A helical minibinder against a bacterial DUF4911 protein

A phenylalanine projects from a helix of the target, a bacterial DUF4911 domain-containing protein, offering its ring to a binding partner. Two tyrosines extend this nonpolar surface, and mostly acidic residues border it. Nothing here is measured in a laboratory: both the structures and the effects of substitutions are computed.

The target sequence: MDTISLLIQIPPQEIAYLSFVLESYEGVAVSRTVDPHKGLVELMVSPHLREEIDAILKDLTREFTVQEVTPAATG

The starting binder, 85 residues long: SENRKRFLRRYKIVRRGLRKLRRKFGDIPELREFRRRLDEIKERYEEVVEEAEDEEDEEAEEEIEELGDQLYAVLREMVAMFMNN

Computed backbone of the complex, before any changes:
């Protein structure tokens, strides 16, 4: 399966809101909370929906901090 | 335009989110009111787009941005009402 992993950091209080948005948009991404206290969330995105998730994340940055985190898993 | 794309994206999220909540909680008065507000915002959007001279019509684009903000407010209210209960 060809899935893109995006690691983001958002305010912890926004995690529930993000989950609702993603579920409402026909599974544009599957989210997993990596660290609820730091607001670290992993998004698993199908490559053909990458543009849609980018647009959603761009919209969210108008309302609160969304910061993409570079994973250290490959070096 | 970017404002139009952003509005339509939020509209889709709110509409589908509302449908999901209706299936879970039924067609309760609170959800009917959210749907009425959503429909009103969408109707105004269509009027603004129809009346706009082009995608560079600054007054139309500003109103579209405001309508998108109204959609965001509806979405936040829905989440606040149903994700904390």
């Amino acid at each position: 399966m060809d899935t893109i992993s995006l690691l983001i950091q958002i305010p912890p209080q926004e995690i529930a809101y993000l989950s609702f948005v993603l579920e409402s948009y026909e599974g544009v991404a599957v989210s997993r909370t990596v660290d609820p206290h730091k607001g670290l969330v992993e998004l698993m995105v199908s490559p053909h929906l990458r543009e849609e998730i980018d647009a959603i994340l761009k919209d969210l940055t108008r309302e609160f901090t969304v910061q993409e985190v570079t994973p250290a898993a490959t070096g | 335009s970017e404002n139009r794309k952003r509005f339509l994206r939020r509209y889709k999220i709110v509409r589908r989110g509302l449908r999901k909540l209706r299936r879970k909680f039924g067609d309760i008065p609170e959800l009917r009111e959210f749907r009425r507000r959503l429909d009103e915002i969408k109707e105004r959007y269509e009027e603004v787009v129809e009346e706009a001279e082009d995608e560079e019509d600054e007054e139309a684009e500003e109103e579209i941005e405001e309508l998108g903000d109204q959609l965001y407010a509806v979405l936040r209210e829905m989440v606040a009402m149903f994700m904390n209960n």

The binder lays its first and third helices against the site, with L21, L75, M78, V79 and M83 around that phenylalanine, target F20. Each variant is made from the best design so far and compared with it.

The first variant combines K12F and R76K. Binder K12 rests on target Y25, while R76 pairs with target E14 and lies against Y17. The calculation disfavors the variant. It yields no reliable bound structure, so contacts cannot explain the loss.

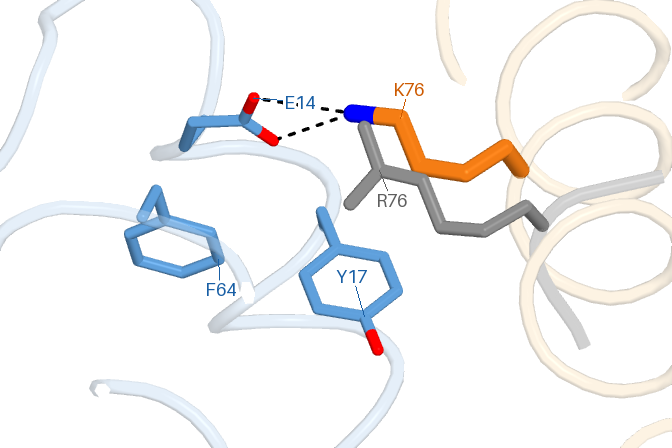
R76K near target E14, Y17 and F64, with the old side chain gray, the new one orange and target residues blue. In every panel, a dashed line is a polar contact in that particular model; only those that persist from model to model count as bonds in the text.

Next come I13R, G17F and E77A. Binder I13 sits against target V21 and Y25, G17 grazes target F20 and S24, and E77 has no lasting contact. Binding is predicted to weaken greatly, and the binder's placement becomes uncertain. A charge on a nonpolar patch, or a ring where glycine fitted, could be responsible.

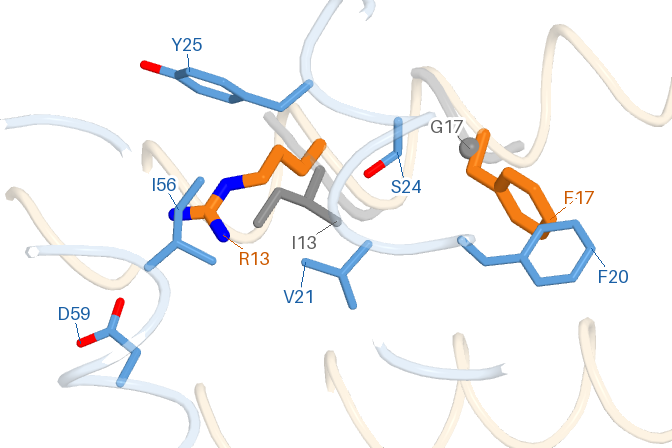
I13R and G17F with target F20, V21, S24 and Y25.

In E2K, R9S and M78Q, binder E2 starts free of the target, R9 lies along target Y25, A55 and I56 and pairs with D59, and M78 touches target F20. The set is predicted to impair binding. Glutamine keeps the ring contact, but serine only brushes Y25, suggesting that it is too short.

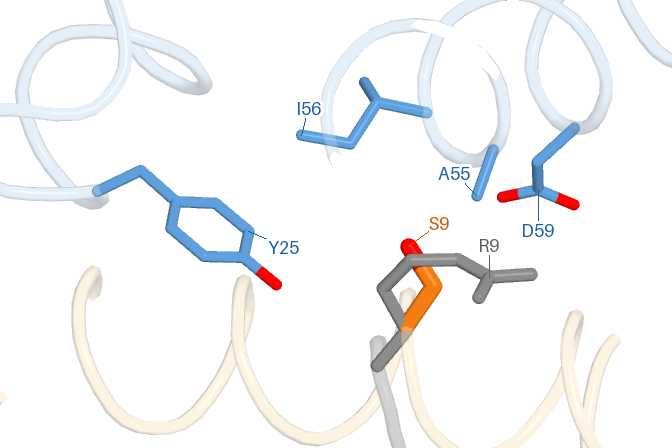
R9S with target Y25, A55, I56 and D59.

R10K, R19K and E30R alter two noncontacting positions and binder R10, which pairs with target E63 near the like-charged R62. The prediction hardly moves. Lysine retains the salt bridge, which may explain the tolerance.

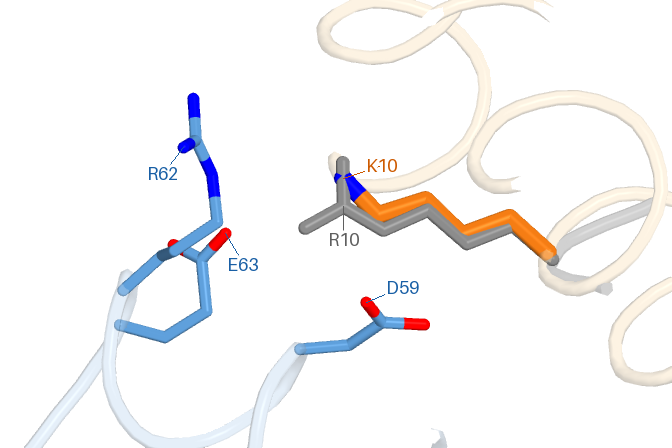
R10K beside target D59, R62 and E63.

R9H, I13V and D69S replace two binder residues lying on target Y25, plus D69, which skims target R62. The calculation strongly disfavors them and settles on no dependable arrangement. Shortening both first-helix side chains may leave the nonpolar patch poorly covered.

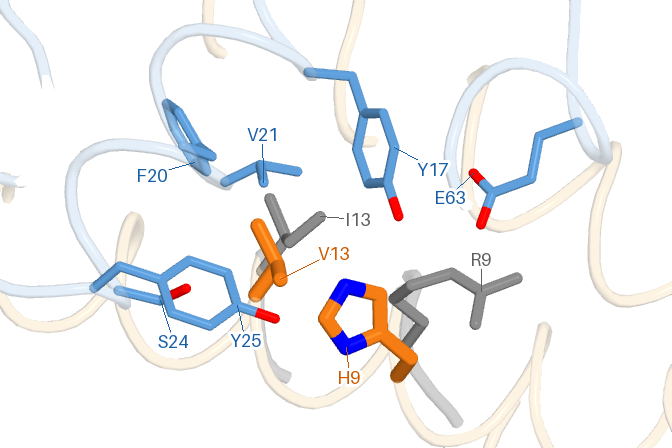
R9H and I13V with target V21 and Y25, the old binder overlaid on the new pose.

R6K, R9I and I13V change the same first-helix pair along with binder R6, a positive neighbor of target R62. Predicted binding is much weaker. No trustworthy structure emerges, and the recurring valine is a suspect but is not isolated.

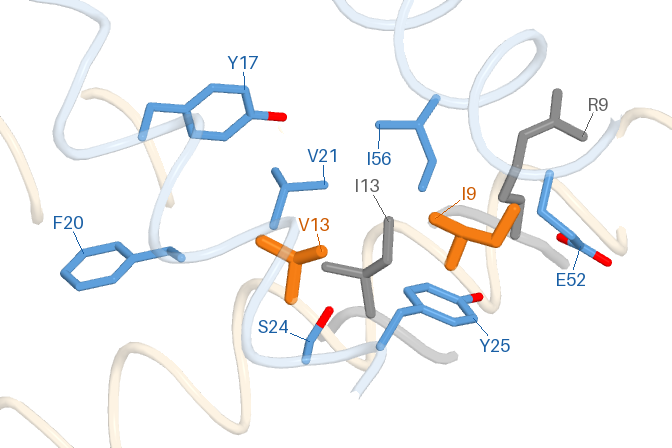
I13V and R9I with target V21, Y25 and I56.

With R10K, I13L and L75F, the binder's contacts at stake are to target E63, to V21 and Y25, and to Y17 and F20, respectively. The combination is predicted to impair binding severely, leaving the complex unresolved. Since R10K is tolerated earlier, suspicion falls on the reshaped nonpolar side chains.

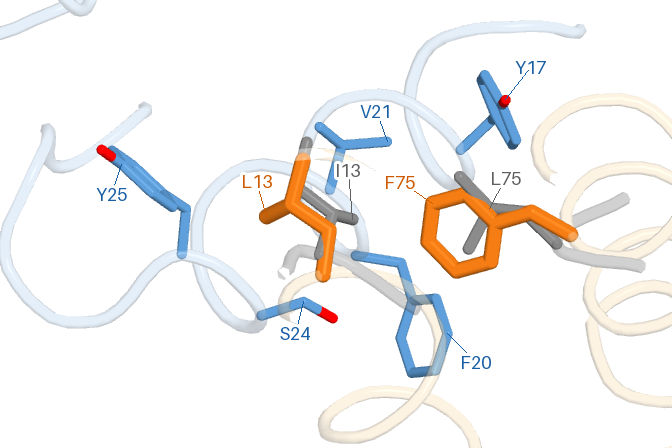
L75F and I13L with target Y17, F20, V21 and Y25.

Another variant joins R6K, near target R62, with K20R, where the binder's lysine just reaches target E23. Although both preserve charge, the calculation disfavors the pair. The structure is too uncertain to show why.

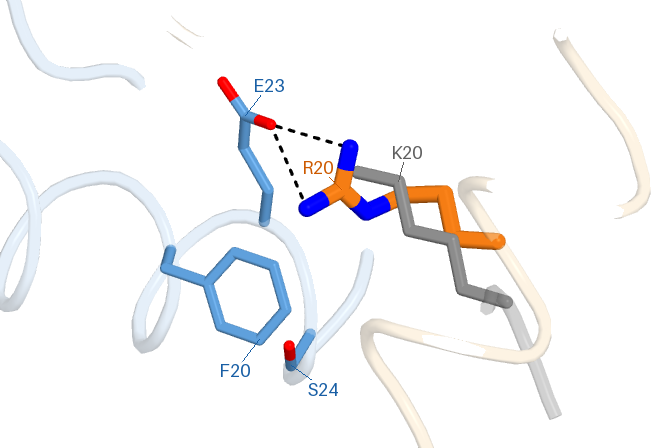
K20R with target F20, E23 and S24.

R6K, K20L and E65V revisit those positions and replace binder E65, a salt-bridge partner of target R62. Binding is predicted to weaken, again without a reliable placement. Removing the acid may contribute, though R6K is also common to both losses.

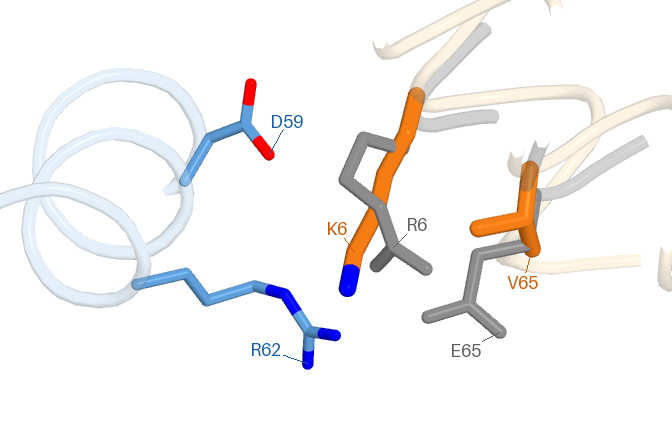
R6K and E65V near target D59 and R62.

R10Q and L75F affect the binder's salt bridge to target E63 and its packing against Y17 and F20. The calculation is essentially indifferent. The bridge disappears, while phenylalanine keeps both aromatic contacts and adds target V21. This tolerance points to I13L as the likely cause of the earlier large loss.

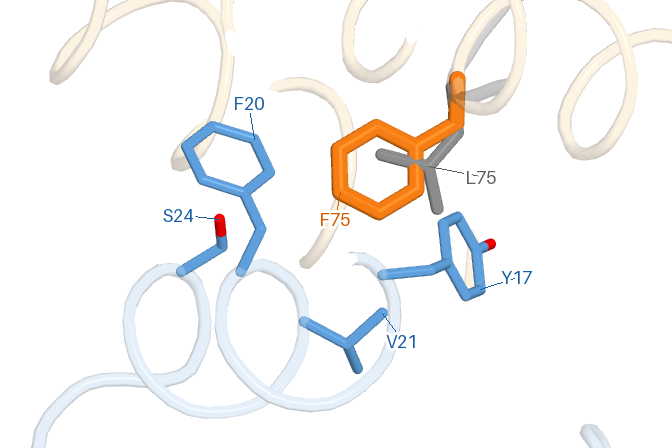
L75F with target Y17, F20 and V21.

R6E, R9L and R16Q remove binder arginines lying near target R62, across the Y25 patch, and against S24 and E26, respectively. Predicted binding stays about level. Glutamate pairs with target R62, leucine preserves the nonpolar packing, and glutamine loses the E26 salt bridge. Position 9 may need bulk more than charge, particularly as binder R10 takes over target D59.

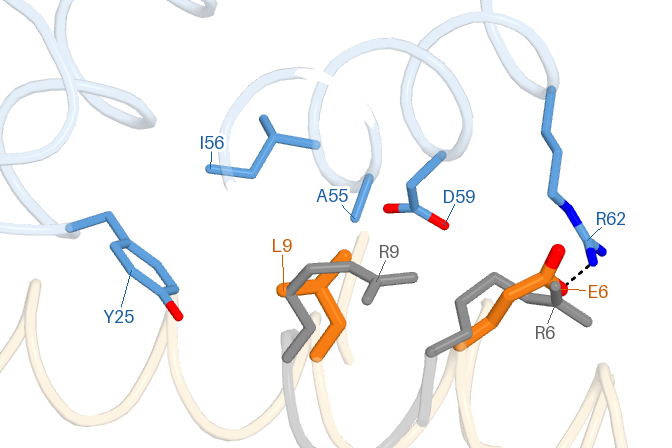
R9L and R6E with target Y25, I56, D59 and R62.

R10M and R76K replace the binder's partners for target E63 and E14. There is no appreciable change in predicted binding. Both salt bridges vanish, but lysine still lies on target Y17, and a new pairing of binder D69 with target R62 may compensate.

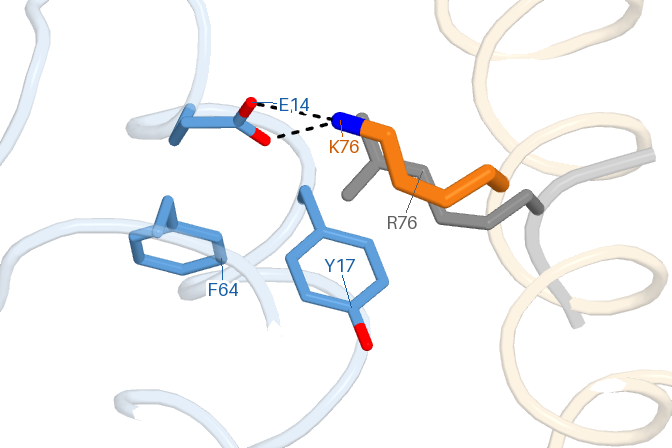
R76K with target E14, Y17 and F64.

R9Y, R16Y and K20F put rings where basic binder residues meet target D59, E26 and, faintly, E23. The variant is predicted to impair binding. All the rings find contacts, but binder Y9 keeps only target A55. Their packing apparently fails to replace what the original side chains supplied.

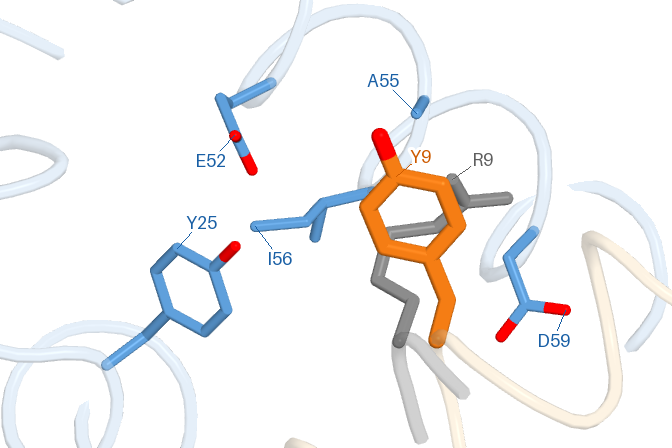
R9Y with target Y25, A55, I56 and D59.

K20R returns, at the fringe of target E23, with F34W and A73R at noncontacting binder positions. The calculation favors this variant, which becomes the best design so far. Binder R20 forms a salt bridge with target E23 and hydrogen bonds to S24 and the F20 backbone, as its branched, donor-rich tip allows. Yet K20R is disfavored alongside R6K, so context seems to matter, and the other substitutions may help indirectly.

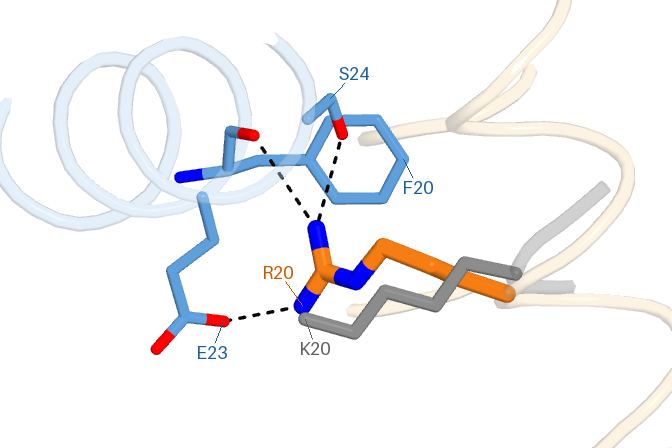
K20R beside target F20, E23 and S24.

On this background, I64V changes a binder residue with no steady contact, and F82E replaces a ring now resting on target F20. The pair is predicted to strengthen binding and is carried forward. Glutamate still lies against F20, and binder R20 loses its backbone hydrogen bond; the contacts do not explain the gain.

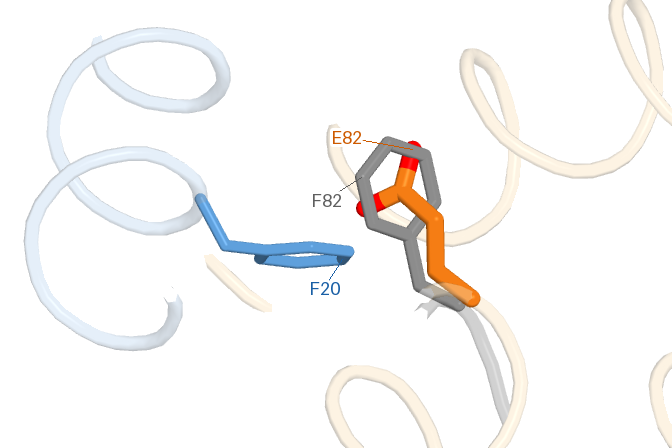
F82E with target F20.

K5E, R10M and M83Q follow. Binder K5 is free of the target, R10 pairs with target E63, and M83 now touches target A16. Binding is predicted to improve, and all three are kept. Glutamine stays on A16 and methionine grazes target Y17, while binder E2 and R6 gain salt bridges to target K58 and E63. Less positive charge on the first helix may encourage these pairings.

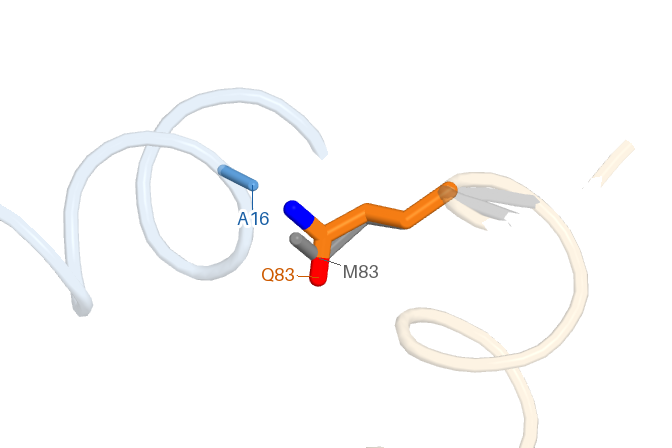
M83Q with target A16.

M10V and G17L change lightly engaged binder positions, and the accompanying Y72D replaces a ring lying against target Y17 and E63. The calculation heavily disfavors the set. Aspartate loses Y17 and sits near the like-charged E63, while binder I13 slips off target V21. Repulsion and crowding by leucine are both plausible causes.

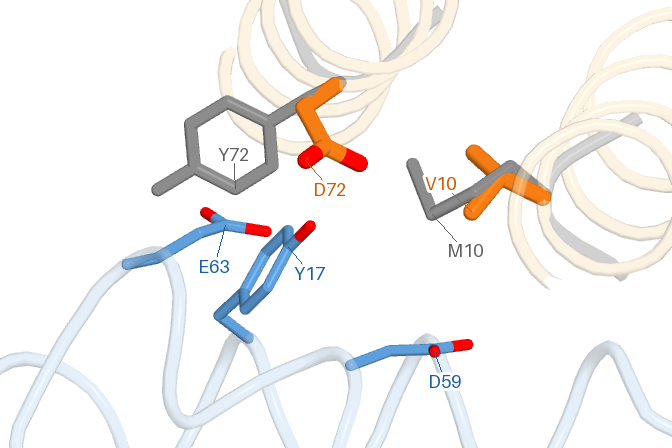
Y72D and M10V with target Y17, D59 and E63.

In M10F, K12F and R19E, binder M10 starts by brushing target Y17, K12 rests on target Y25, and R19 has no regular partner. Predicted binding weakens sharply. The new rings at 10 and 12 meet target D59 and Y25, which offers no clear explanation, although both variants containing K12F are disfavored.

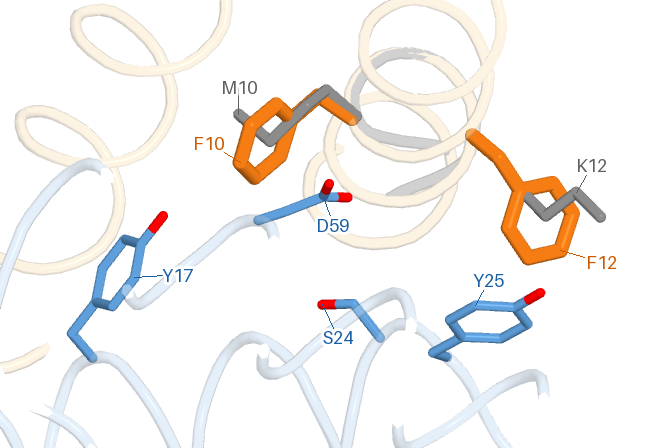
M10F and K12F with target Y17, Y25 and D59.

The best design overall carries K5E, R10M, K20R, F34W, I64V, A73R, F82E and M83Q. The calculation favors it by a wide margin over the start and models its interface with confidence.

Its sequence: SENRERFLRMYKIVRRGLRRLRRKFGDIPELREWRRRLDEIKERYEEVVEEAEDEEDEEAEEEVEELGDQLYRVLREMVAMEQNN

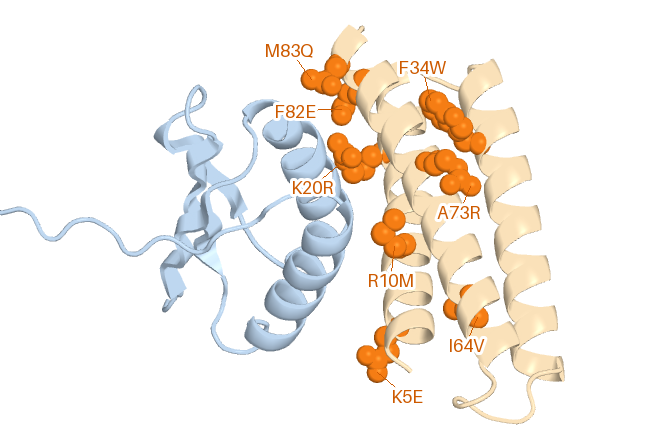
The final complex, with the target pale blue, the binder pale orange and side chains that differ from the start as orange spheres.

The predictions favor a binder with a closely fitted nonpolar center: I13 against target V21 and Y25, L21, L75, M78 and V79 around target F20, and Y72 on target Y17. Binder position 75 accepts phenylalanine, position 9 accepts arginine or leucine, and positions 82 and 83 can be polar. Around this center they favor complementary charges, with binder R6, R9, R16, R20 and R76 meeting target E63, D59, E26, E23 and E14, and binder acids facing target K58 and R62, though several of these bridges appear dispensable.

Because substitutions come in groups, the cautions are inferences. The predictions argue against replacing binder I13, even conservatively, enlarging G17, putting lysine at 6 or a ring at 9 or 12, and placing an acid at 72 beside target E63.